Designing a minibinder for a HicB-like antitoxin

The target is the HicB-like antitoxin of toxin-antitoxin system domain-containing protein from Eubacteriales.

Target sequence: MKQVYPTFIVNTNDGSEHPFLVCVPDMEIFTEGDTFADAIEMARDAIGLTGISMEDHKEQLPVPSDQNTAIGKVKHDTEDIDFSKGILTYVDVDFSEYRKKIDTKTVRRNVALPSWLNYEAEHAGINVSRVLQEALMNVLNVKRNI

Starting binder sequence: GPREELEAVVREMEELAKLSPRLERLRVQAEVAASFWEASGLTSPSDRIFFELNRNRFLRAVEEALAQ

The two are predicted to dock like this:
């Protein structure tokens, strides 16, 4: 089933690595990207994963909002960013095709650590989330640039 | 400090997220956002906003679930 969801993208232009902030109000998604194109792809990926999770839990997929409803939703859900002032686009996702794409590999969104390792890291004051994220970003960036 | 506070928030979200699949999805998004902000050394404004957006939506969703 293909669905098309309204998606709001704001360029913070703050010099950070991920200056494009993204909201997909119907799917309860906030994500970010390093370019506008990356932001769209990050949105498509988040919509696909969220929709598959909903299907696996026997939840109904959200009906895509019209423009006025979507604008209203983003005005009420933000603090420092007014997504209604950003670029409104529409991101299509085919959930059947997306499921086939992810079924060809083992992917875990949460990293499971051995309990002894997690315990040692906590008692040593190590920020596990930071170490894992930095390591993954370095590996992926090197592989992508080769 | 700020890093310890962030870690405490993430741990608390894990317990609250057990209430529903919706909360688990929102927790995962908030943890990813926390990881990006931590990787910036807690200095990136857009990563901070990204984390705060996800945290606040998660907390609001918890309030909604507890009100039911």
């Amino acid at each position: 089933m293909k669905q098309v969801y309204p998606t709001f993208i704001v360029n913070t232009n703050d010099g950070s690595e991920h200056p494009f902030l993204v909201c997909v109000p119907d799917m309860e998604i906030f994500t970010e990207g390093d370019t506008f194109a990356d932001a769209i792809e990050m949105a498509r990926d988040a919509i696909g994963l969220t929709g598959i999770s909903m299907e696996d839990h026997k939840e109904q997929l959200p009906v895509p909002s019209d423009q006025n409803t979507a604008i209203g939703k983003v005005k009420h859900d933000t603090e420092d960013i007014d997504f209604s002032k950003g670029i409104l686009t529409y991101v299509d996702v085919d959930f059947s095709e997306y499921r086939k794409k992810i079924d060809t590999k083992t992917v875990r969104r949460n990293v499971a650590l051995p309990s002894w390792l997690n315990y040692e890291a906590e008692h040593a004051g190590i920020n596990v989330s930071r170490v894992l994220q930095e390591a993954l970003m370095n590996v992926l960036n090197v592989k992508r640039n080769i | 400090g700020p890093r310890e506070e962030l870690e405490a928030v993430v741990r608390e979200m894990e317990e609250l997220a057990k209430l529903s699949p919706r909360l688990e999805r929102l927790r995962v998004q908030a943890e990813v956002a926390a990881s990006f902000w931590e990787a910036s050394g807690l200095t990136s404004p857009s990563d901070r906003i990204f984390f705060e957006l996800n945290r606040n939506r998660f907390l609001r969703a918890v309030e909604e679930a507890l009100a039911q």

All structures and binding effects here are computed estimates that only experiments could confirm.

Q: Does tyrosine in place of Leu26 leave the binder with less affinity for the target?

A: Yes, it is predicted to retain less. Leu26, in the binder's second helix, only grazes target Glu28. Tyrosine hydrogen-bonds to that residue, but the binder shifts and its Gln29 loses a bond to the Glu28 backbone, perhaps outweighing the gain.

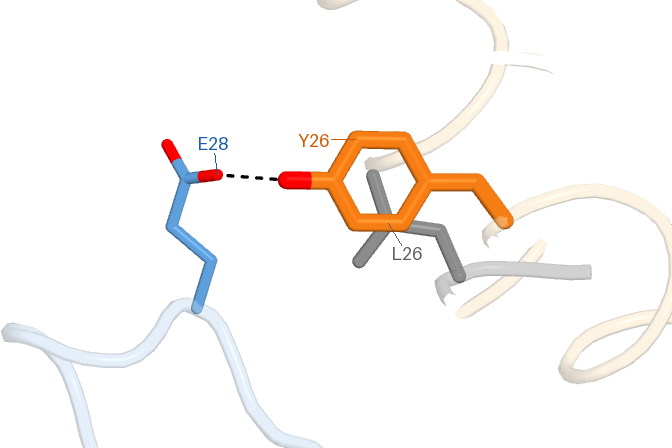
Tyrosine in place of Leu26 beside target Glu28, with the old side chain gray, the new one orange and target residues blue. Only one of the repeated predictions is pictured each time, with dashes for its possible hydrogen bonds; some don't hold up in repeat predictions, and the text doesn't count them.

Q: Would a binder with tyrosine in place of Arg25 outcompete the working design?

A: No, it is predicted to lose. From the second helix, Arg25 lies against the target's helical Thr50, Ser53 and Met54, hydrogen-bonds to Ser53 and forms a salt bridge with Glu59. Tyrosine lacks the charge for that bridge, and the variant has no reliably modelled placement.

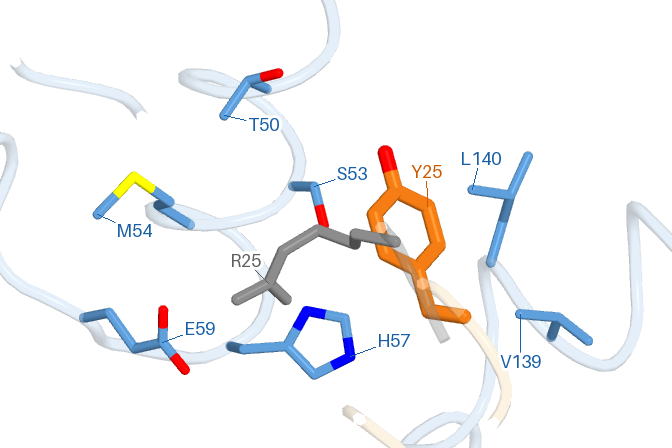
Tyrosine in place of Arg25, with target Thr50, Ser53, Met54, His57 and Glu59.

Q: Does leucine in place of Arg25 weaken or strengthen the association?

A: It greatly weakens the predicted association. The variant's position on the target is uncertain, but leucine's short hydrocarbon side chain can reproduce neither of arginine's polar bonds, to target Ser53 and Glu59.

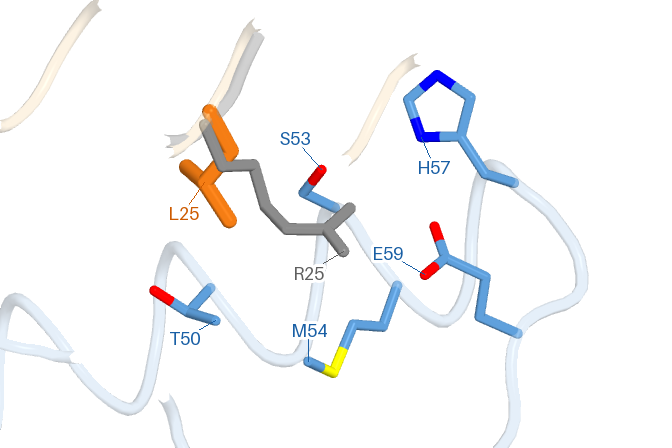
Leucine in place of Arg25, overlaid on the earlier design's pose, near target Thr50, Ser53, Met54 and Glu59.

Q: How does arginine in place of Glu31 affect predicted binding?

A: Negatively. Glu31, in the binder's second helix, has no lasting target contact, and the charge-reversed variant cannot be placed with confidence. The contacts leave this loss unexplained.

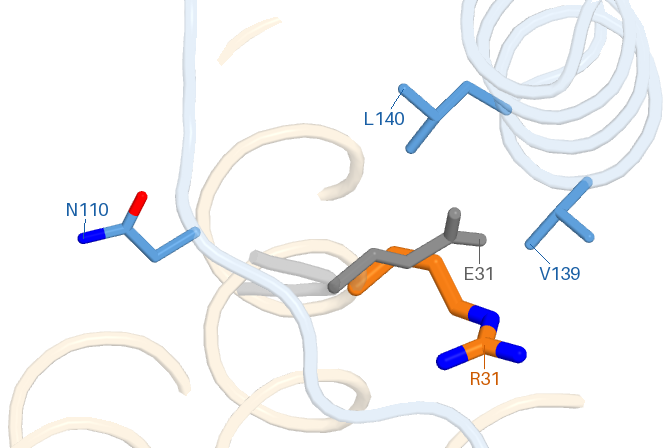
Arginine in place of Glu31, with target Asn110, Val139 and Leu140.

Q: Does glutamine in place of Arg57 improve or worsen binding?

A: It greatly improves predicted binding, and this variant becomes the working design. In the third helix, glutamine keeps arginine's hydrogen bond to the target's Glu28 backbone and its packing against Glu28 and Phe30, though not Ile29. The binder shifts, losing its Gln29 bond to the target's Phe30 backbone and its Arg60 salt bridge to Asp77. A shorter, neutral side chain may fit this strand better, although the contacts alone do not explain the gain.

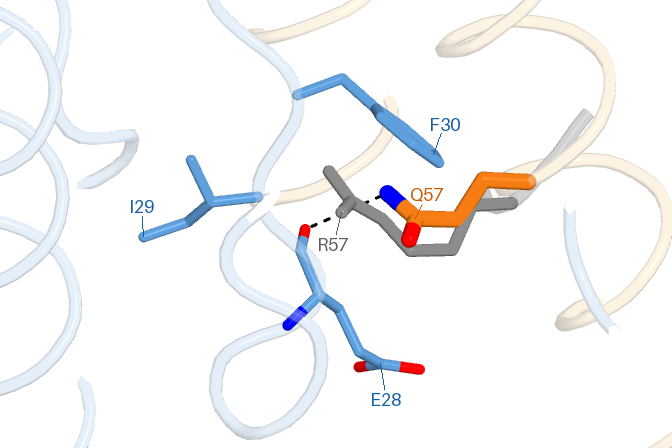
Glutamine in place of Arg57, with target Glu28, Ile29 and Phe30.

Q: Does tyrosine in place of Phe50 damage binding?

A: No, predicted binding improves, and the mutation is kept. Both rings reach from the third helix to the target's strand at Phe30, Thr31 and Glu32. The binder moves, bringing its Glu31 against target Val139. The added hydroxyl may suit this partly polar surface, though it shows no hydrogen bond.

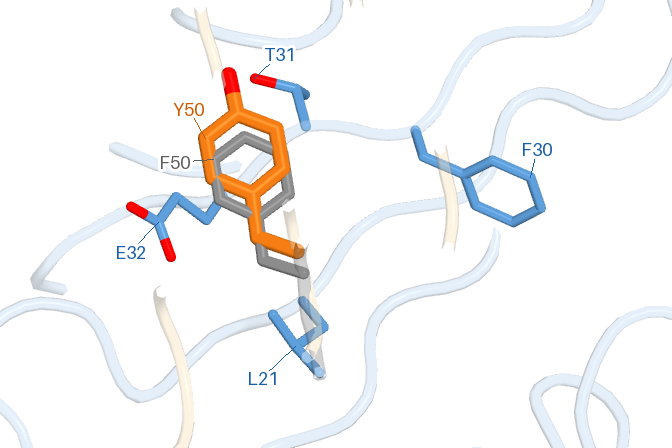
Tyrosine in place of Phe50, with target Leu21, Phe30, Thr31 and Glu32.

Q: With lysine in place of Arg27, does the binder retain less affinity?

A: No, predicted affinity is about the same, so arginine stays. Lysine gives up this second-helix position's hydrogen bond to the target's Val139 backbone, and binder Glu31 leaves Val139 too. Those contacts seem dispensable, though easing of the like-charge pairing between binder Glu52 and target Asp80 might compensate.

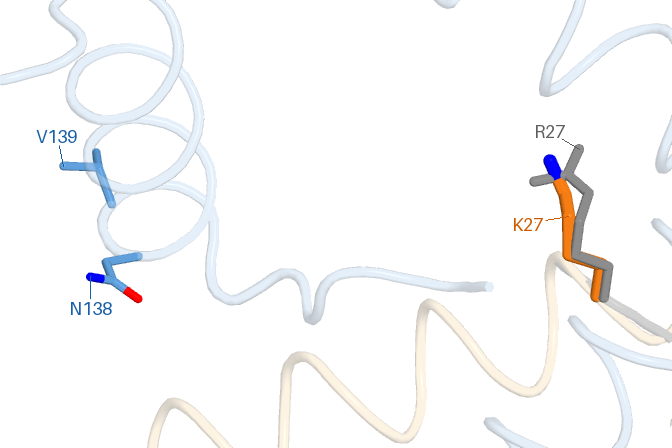
Lysine in place of Arg27, with target Asn138 and Val139.

Q: Would histidine in place of Arg25, with methionine in place of Leu26, outcompete the working design?

A: No, it is expected to lose badly. Histidine holds none of arginine's contacts with target Thr50, Ser53 and Glu59, and methionine drops leucine's packing on Glu28. Binder Pro21 also leaves target His57, and binder Gln29 loses its Glu28 backbone bond. Removing arginine is the likely cause, but methionine may contribute.

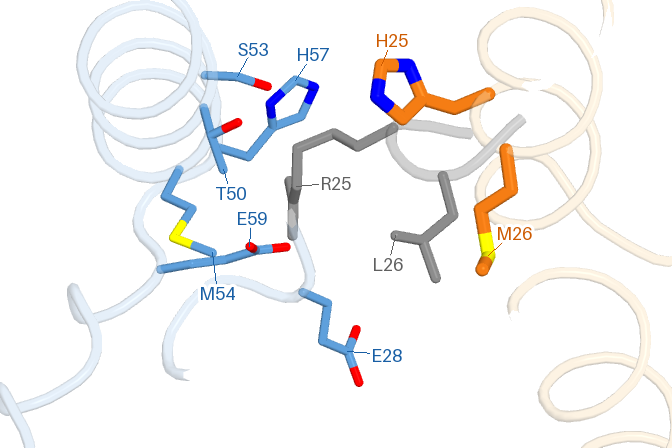
Histidine and methionine in place of Arg25 and Leu26, with target Glu28, Thr50, Ser53 and Glu59.

Q: Is the association weaker or stronger with threonine in place of Arg25?

A: Much weaker, by prediction. Threonine makes no lasting target contact, and binder Pro21 again leaves target His57. A short polar side chain apparently cannot match arginine's reach to target Ser53 and Glu59.

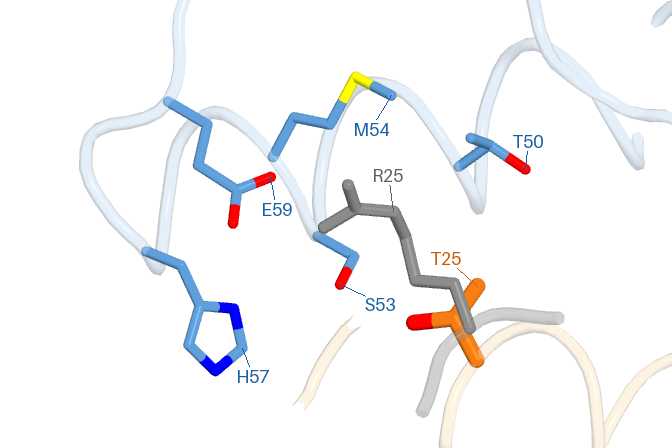
Threonine in place of Arg25, with target Thr50, Ser53, His57 and Glu59.

Q: What is the effect of threonine in place of Phe36 together with alanine in place of Val62?

A: Positive for predicted binding, and both carry forward. In the second helix, Phe36 brushes target Glu32, while threonine brushes both Glu32 and His18. Position 62, in the third helix, stays clear of the target. Binder Gln29 regains its bond to the target's Phe30 backbone, which may help, although contacts with target Val139 and Thr78 lapse. Neither mutation can be credited alone.

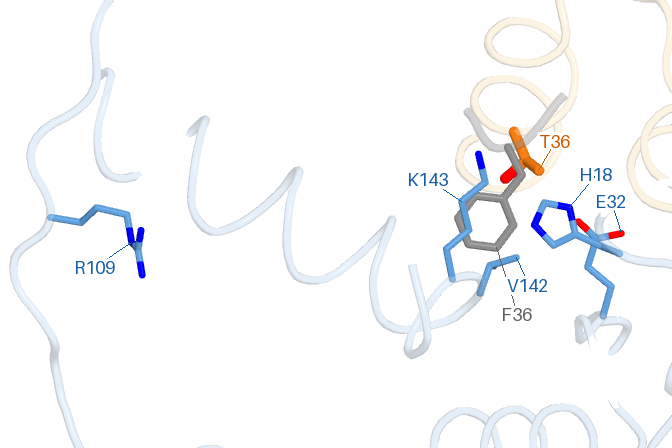
Threonine in place of Phe36, with target residues including His18 and Glu32.

Q: Is binding better or worse with asparagine in place of Pro45?

A: Neither; the prediction is neutral, and proline stays. In the third helix, asparagine turns a glancing contact with target Asp14 into a hydrogen bond. A bond to this loop may gain little over bonding with water.

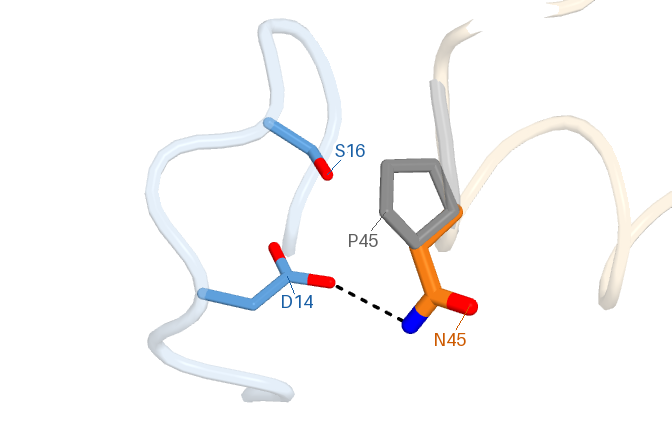
Asparagine in place of Pro45, with target Asp14 and Ser16.

Q: Does glutamate in place of Arg48 harm binding?

A: No, predicted binding is stable, and the working design is unchanged. Neither residue at this third-helix position steadily touches the target, probably why the charge reversal matters so little.

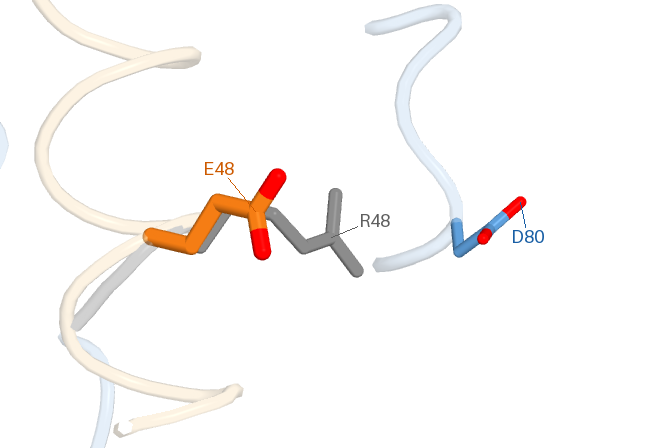
Glutamate in place of Arg48, with target Asp80.

Q: Does asparagine in place of Leu53 reduce affinity?

A: No, computed affinity holds about level, and leucine stays. From the third helix, leucine rests on target Phe30 and Phe83; asparagine keeps Phe30 but trades Phe83 for Thr78. Binder Ser46 gains a hydrogen bond to target Asp14, possibly offsetting lost hydrophobic packing.

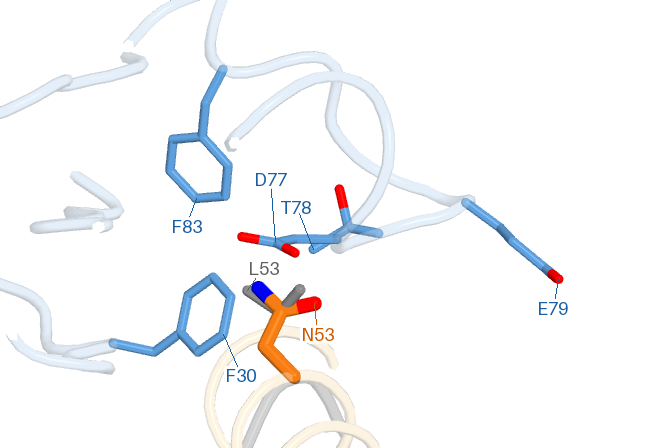
Asparagine in place of Leu53, with target residues including Phe30, Thr78 and Phe83.

Q: Would threonine in place of Arg22, plus serine in place of Ile49, beat the working design for the target?

A: No, it is predicted to fall far behind. In the second helix, threonine loses the salt bridge to target Glu28. In the third, serine scarcely reaches the hydrophobic target residues Leu21 and Ile81, against which isoleucine nestles. The binder shifts, and its Arg25 lets go of target Ser53 and Met54. Either mutation, or both, could be responsible.

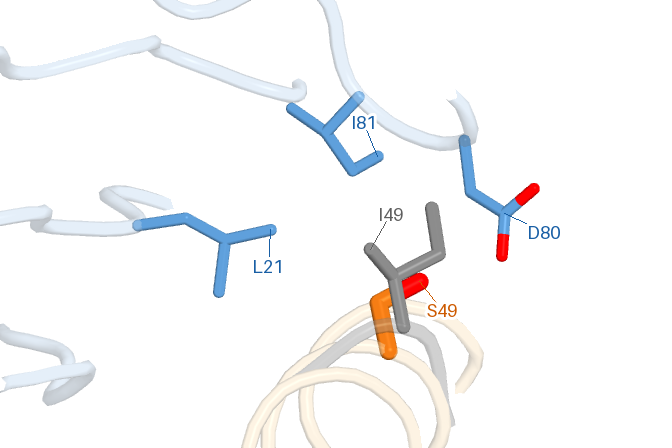
Serine in place of Ile49, with target Leu21, Asp80 and Ile81.

Q: Do lysine in place of Arg25 and leucine in place of Val32 weaken or strengthen the association?

A: They sharply weaken it in the prediction. Lysine keeps the charge but holds only target Thr50, losing Ser53, Met54 and Glu59. Leucine, also in the second helix, grazes target Leu136, where valine had no steady contact. The binder shifts, its Pro21 leaving target His57 and its Gln29 losing the Phe30 backbone bond. Charge alone seems insufficient at position 25, though leucine may share the blame.

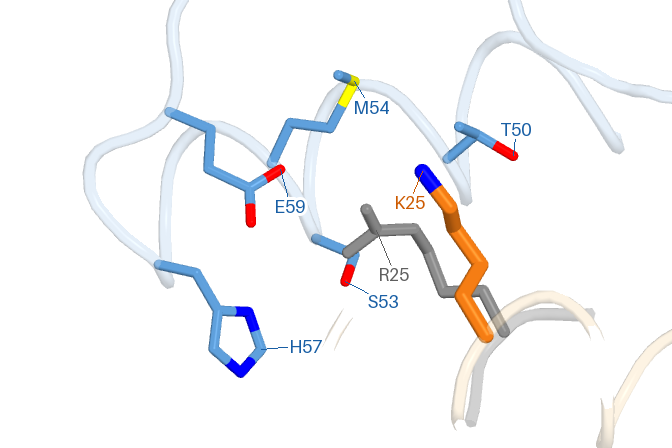
Lysine in place of Arg25, with target Thr50, Ser53, Met54, His57 and Glu59.

Q: What is the predicted effect of leucine in place of Val10 with tyrosine in place of Arg27?

A: Positive, and both join the working design. Neither position, in the first and second helices respectively, steadily contacts the target before or after. Binder Leu26 now packs against target Glu28, suggesting an indirect benefit that cannot be assigned to either mutation.

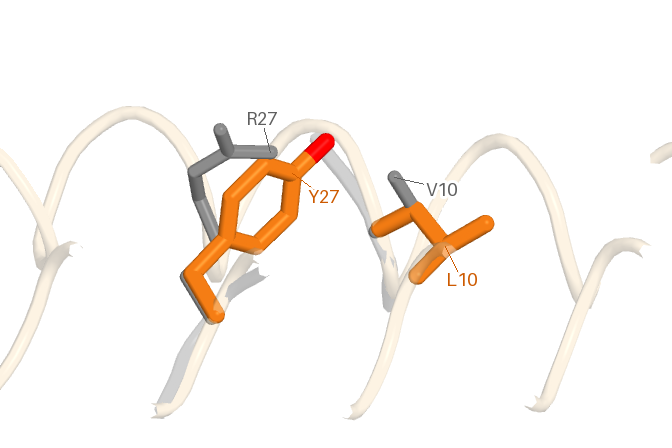
Tyrosine in place of Arg27 and leucine in place of Val10, with no target residue close enough to draw.

Q: Do leucine in place of Gln29 and methionine in place of Leu53 improve or worsen binding?

A: They worsen predicted binding. At position 29, in the second helix, leucine packs against target Ile29 but cannot make glutamine's hydrogen bonds to the Glu28 and Phe30 backbone. Methionine keeps target Phe30 and Phe83, exchanging Thr78 for Leu21 and Glu79. The lost backbone bonds are the likelier cause, though neither mutation is tested alone.

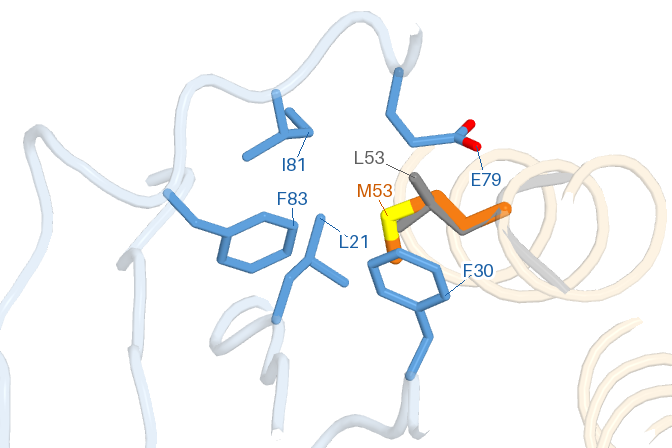
Methionine in place of Leu53, with the old binder overlaid on the new pose, near target Leu21, Phe30, Glu79 and Phe83.

Q: Do alanine in place of Arg22 and glutamate in place of Arg48 damage binding?

A: They do; predicted binding suffers. Alanine removes the salt bridge to target Glu28, while position 48 still has no steady contact. Binder Leu26 also leaves Glu28, and binder Gln29 loses its Phe30 backbone bond. Since Glu48 alone was neutral in an earlier design, losing Arg22 is the probable cause.

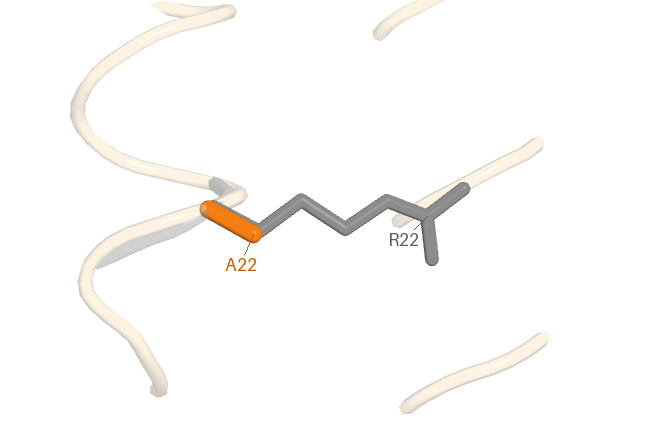
Alanine in place of Arg22, with the old binder overlaid on the new pose and no target residue close enough to draw.

The best design overall carries Leu10, Tyr27, Thr36, Tyr50, Gln57 and Ala62. Its interface is confidently modelled, and it is predicted to bind far better than the starting binder.

Final binder sequence: GPREELEAVLREMEELAKLSPRLERLYVQAEVAASTWEASGLTSPSDRIYFELNRNQFLRAAEEALAQ

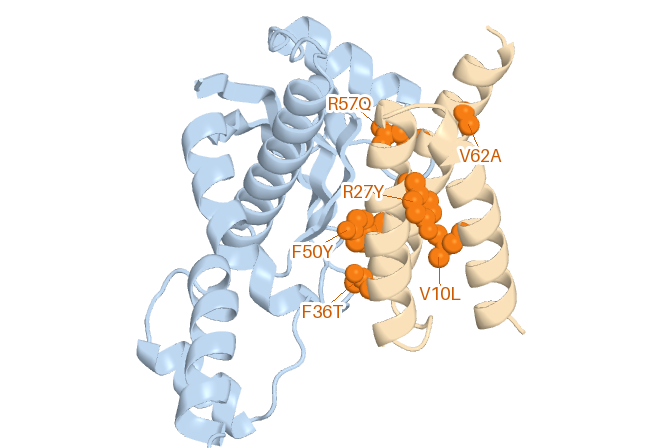
The final complex, with the target pale blue, the binder pale orange and side chains that differ from the start as orange spheres.

The predictions favor a binder whose second and third helices meet the target's strand from Glu28 to Glu32. On the second helix, they favor Arg22 pairing with target Glu28, Gln29 bonding to the strand's backbone and, above all, Arg25 reaching target Thr50, Ser53, Met54 and Glu59. On the third, they favor neutral Gln57 at the target's Glu28 backbone, aromatic Tyr50 over Phe30 to Glu32, and probably hydrophobic Ile49 against Leu21 and Ile81. Binder positions 45, 48 and 53 tolerate the single mutations tried.

The predictions argue against replacing binder Arg25, putting tyrosine at 26 or arginine at 31, and, less certainly, shortening Arg22 or making position 29 nonpolar. An extra hydrogen bond does not by itself improve predicted binding, especially when it disturbs existing contacts.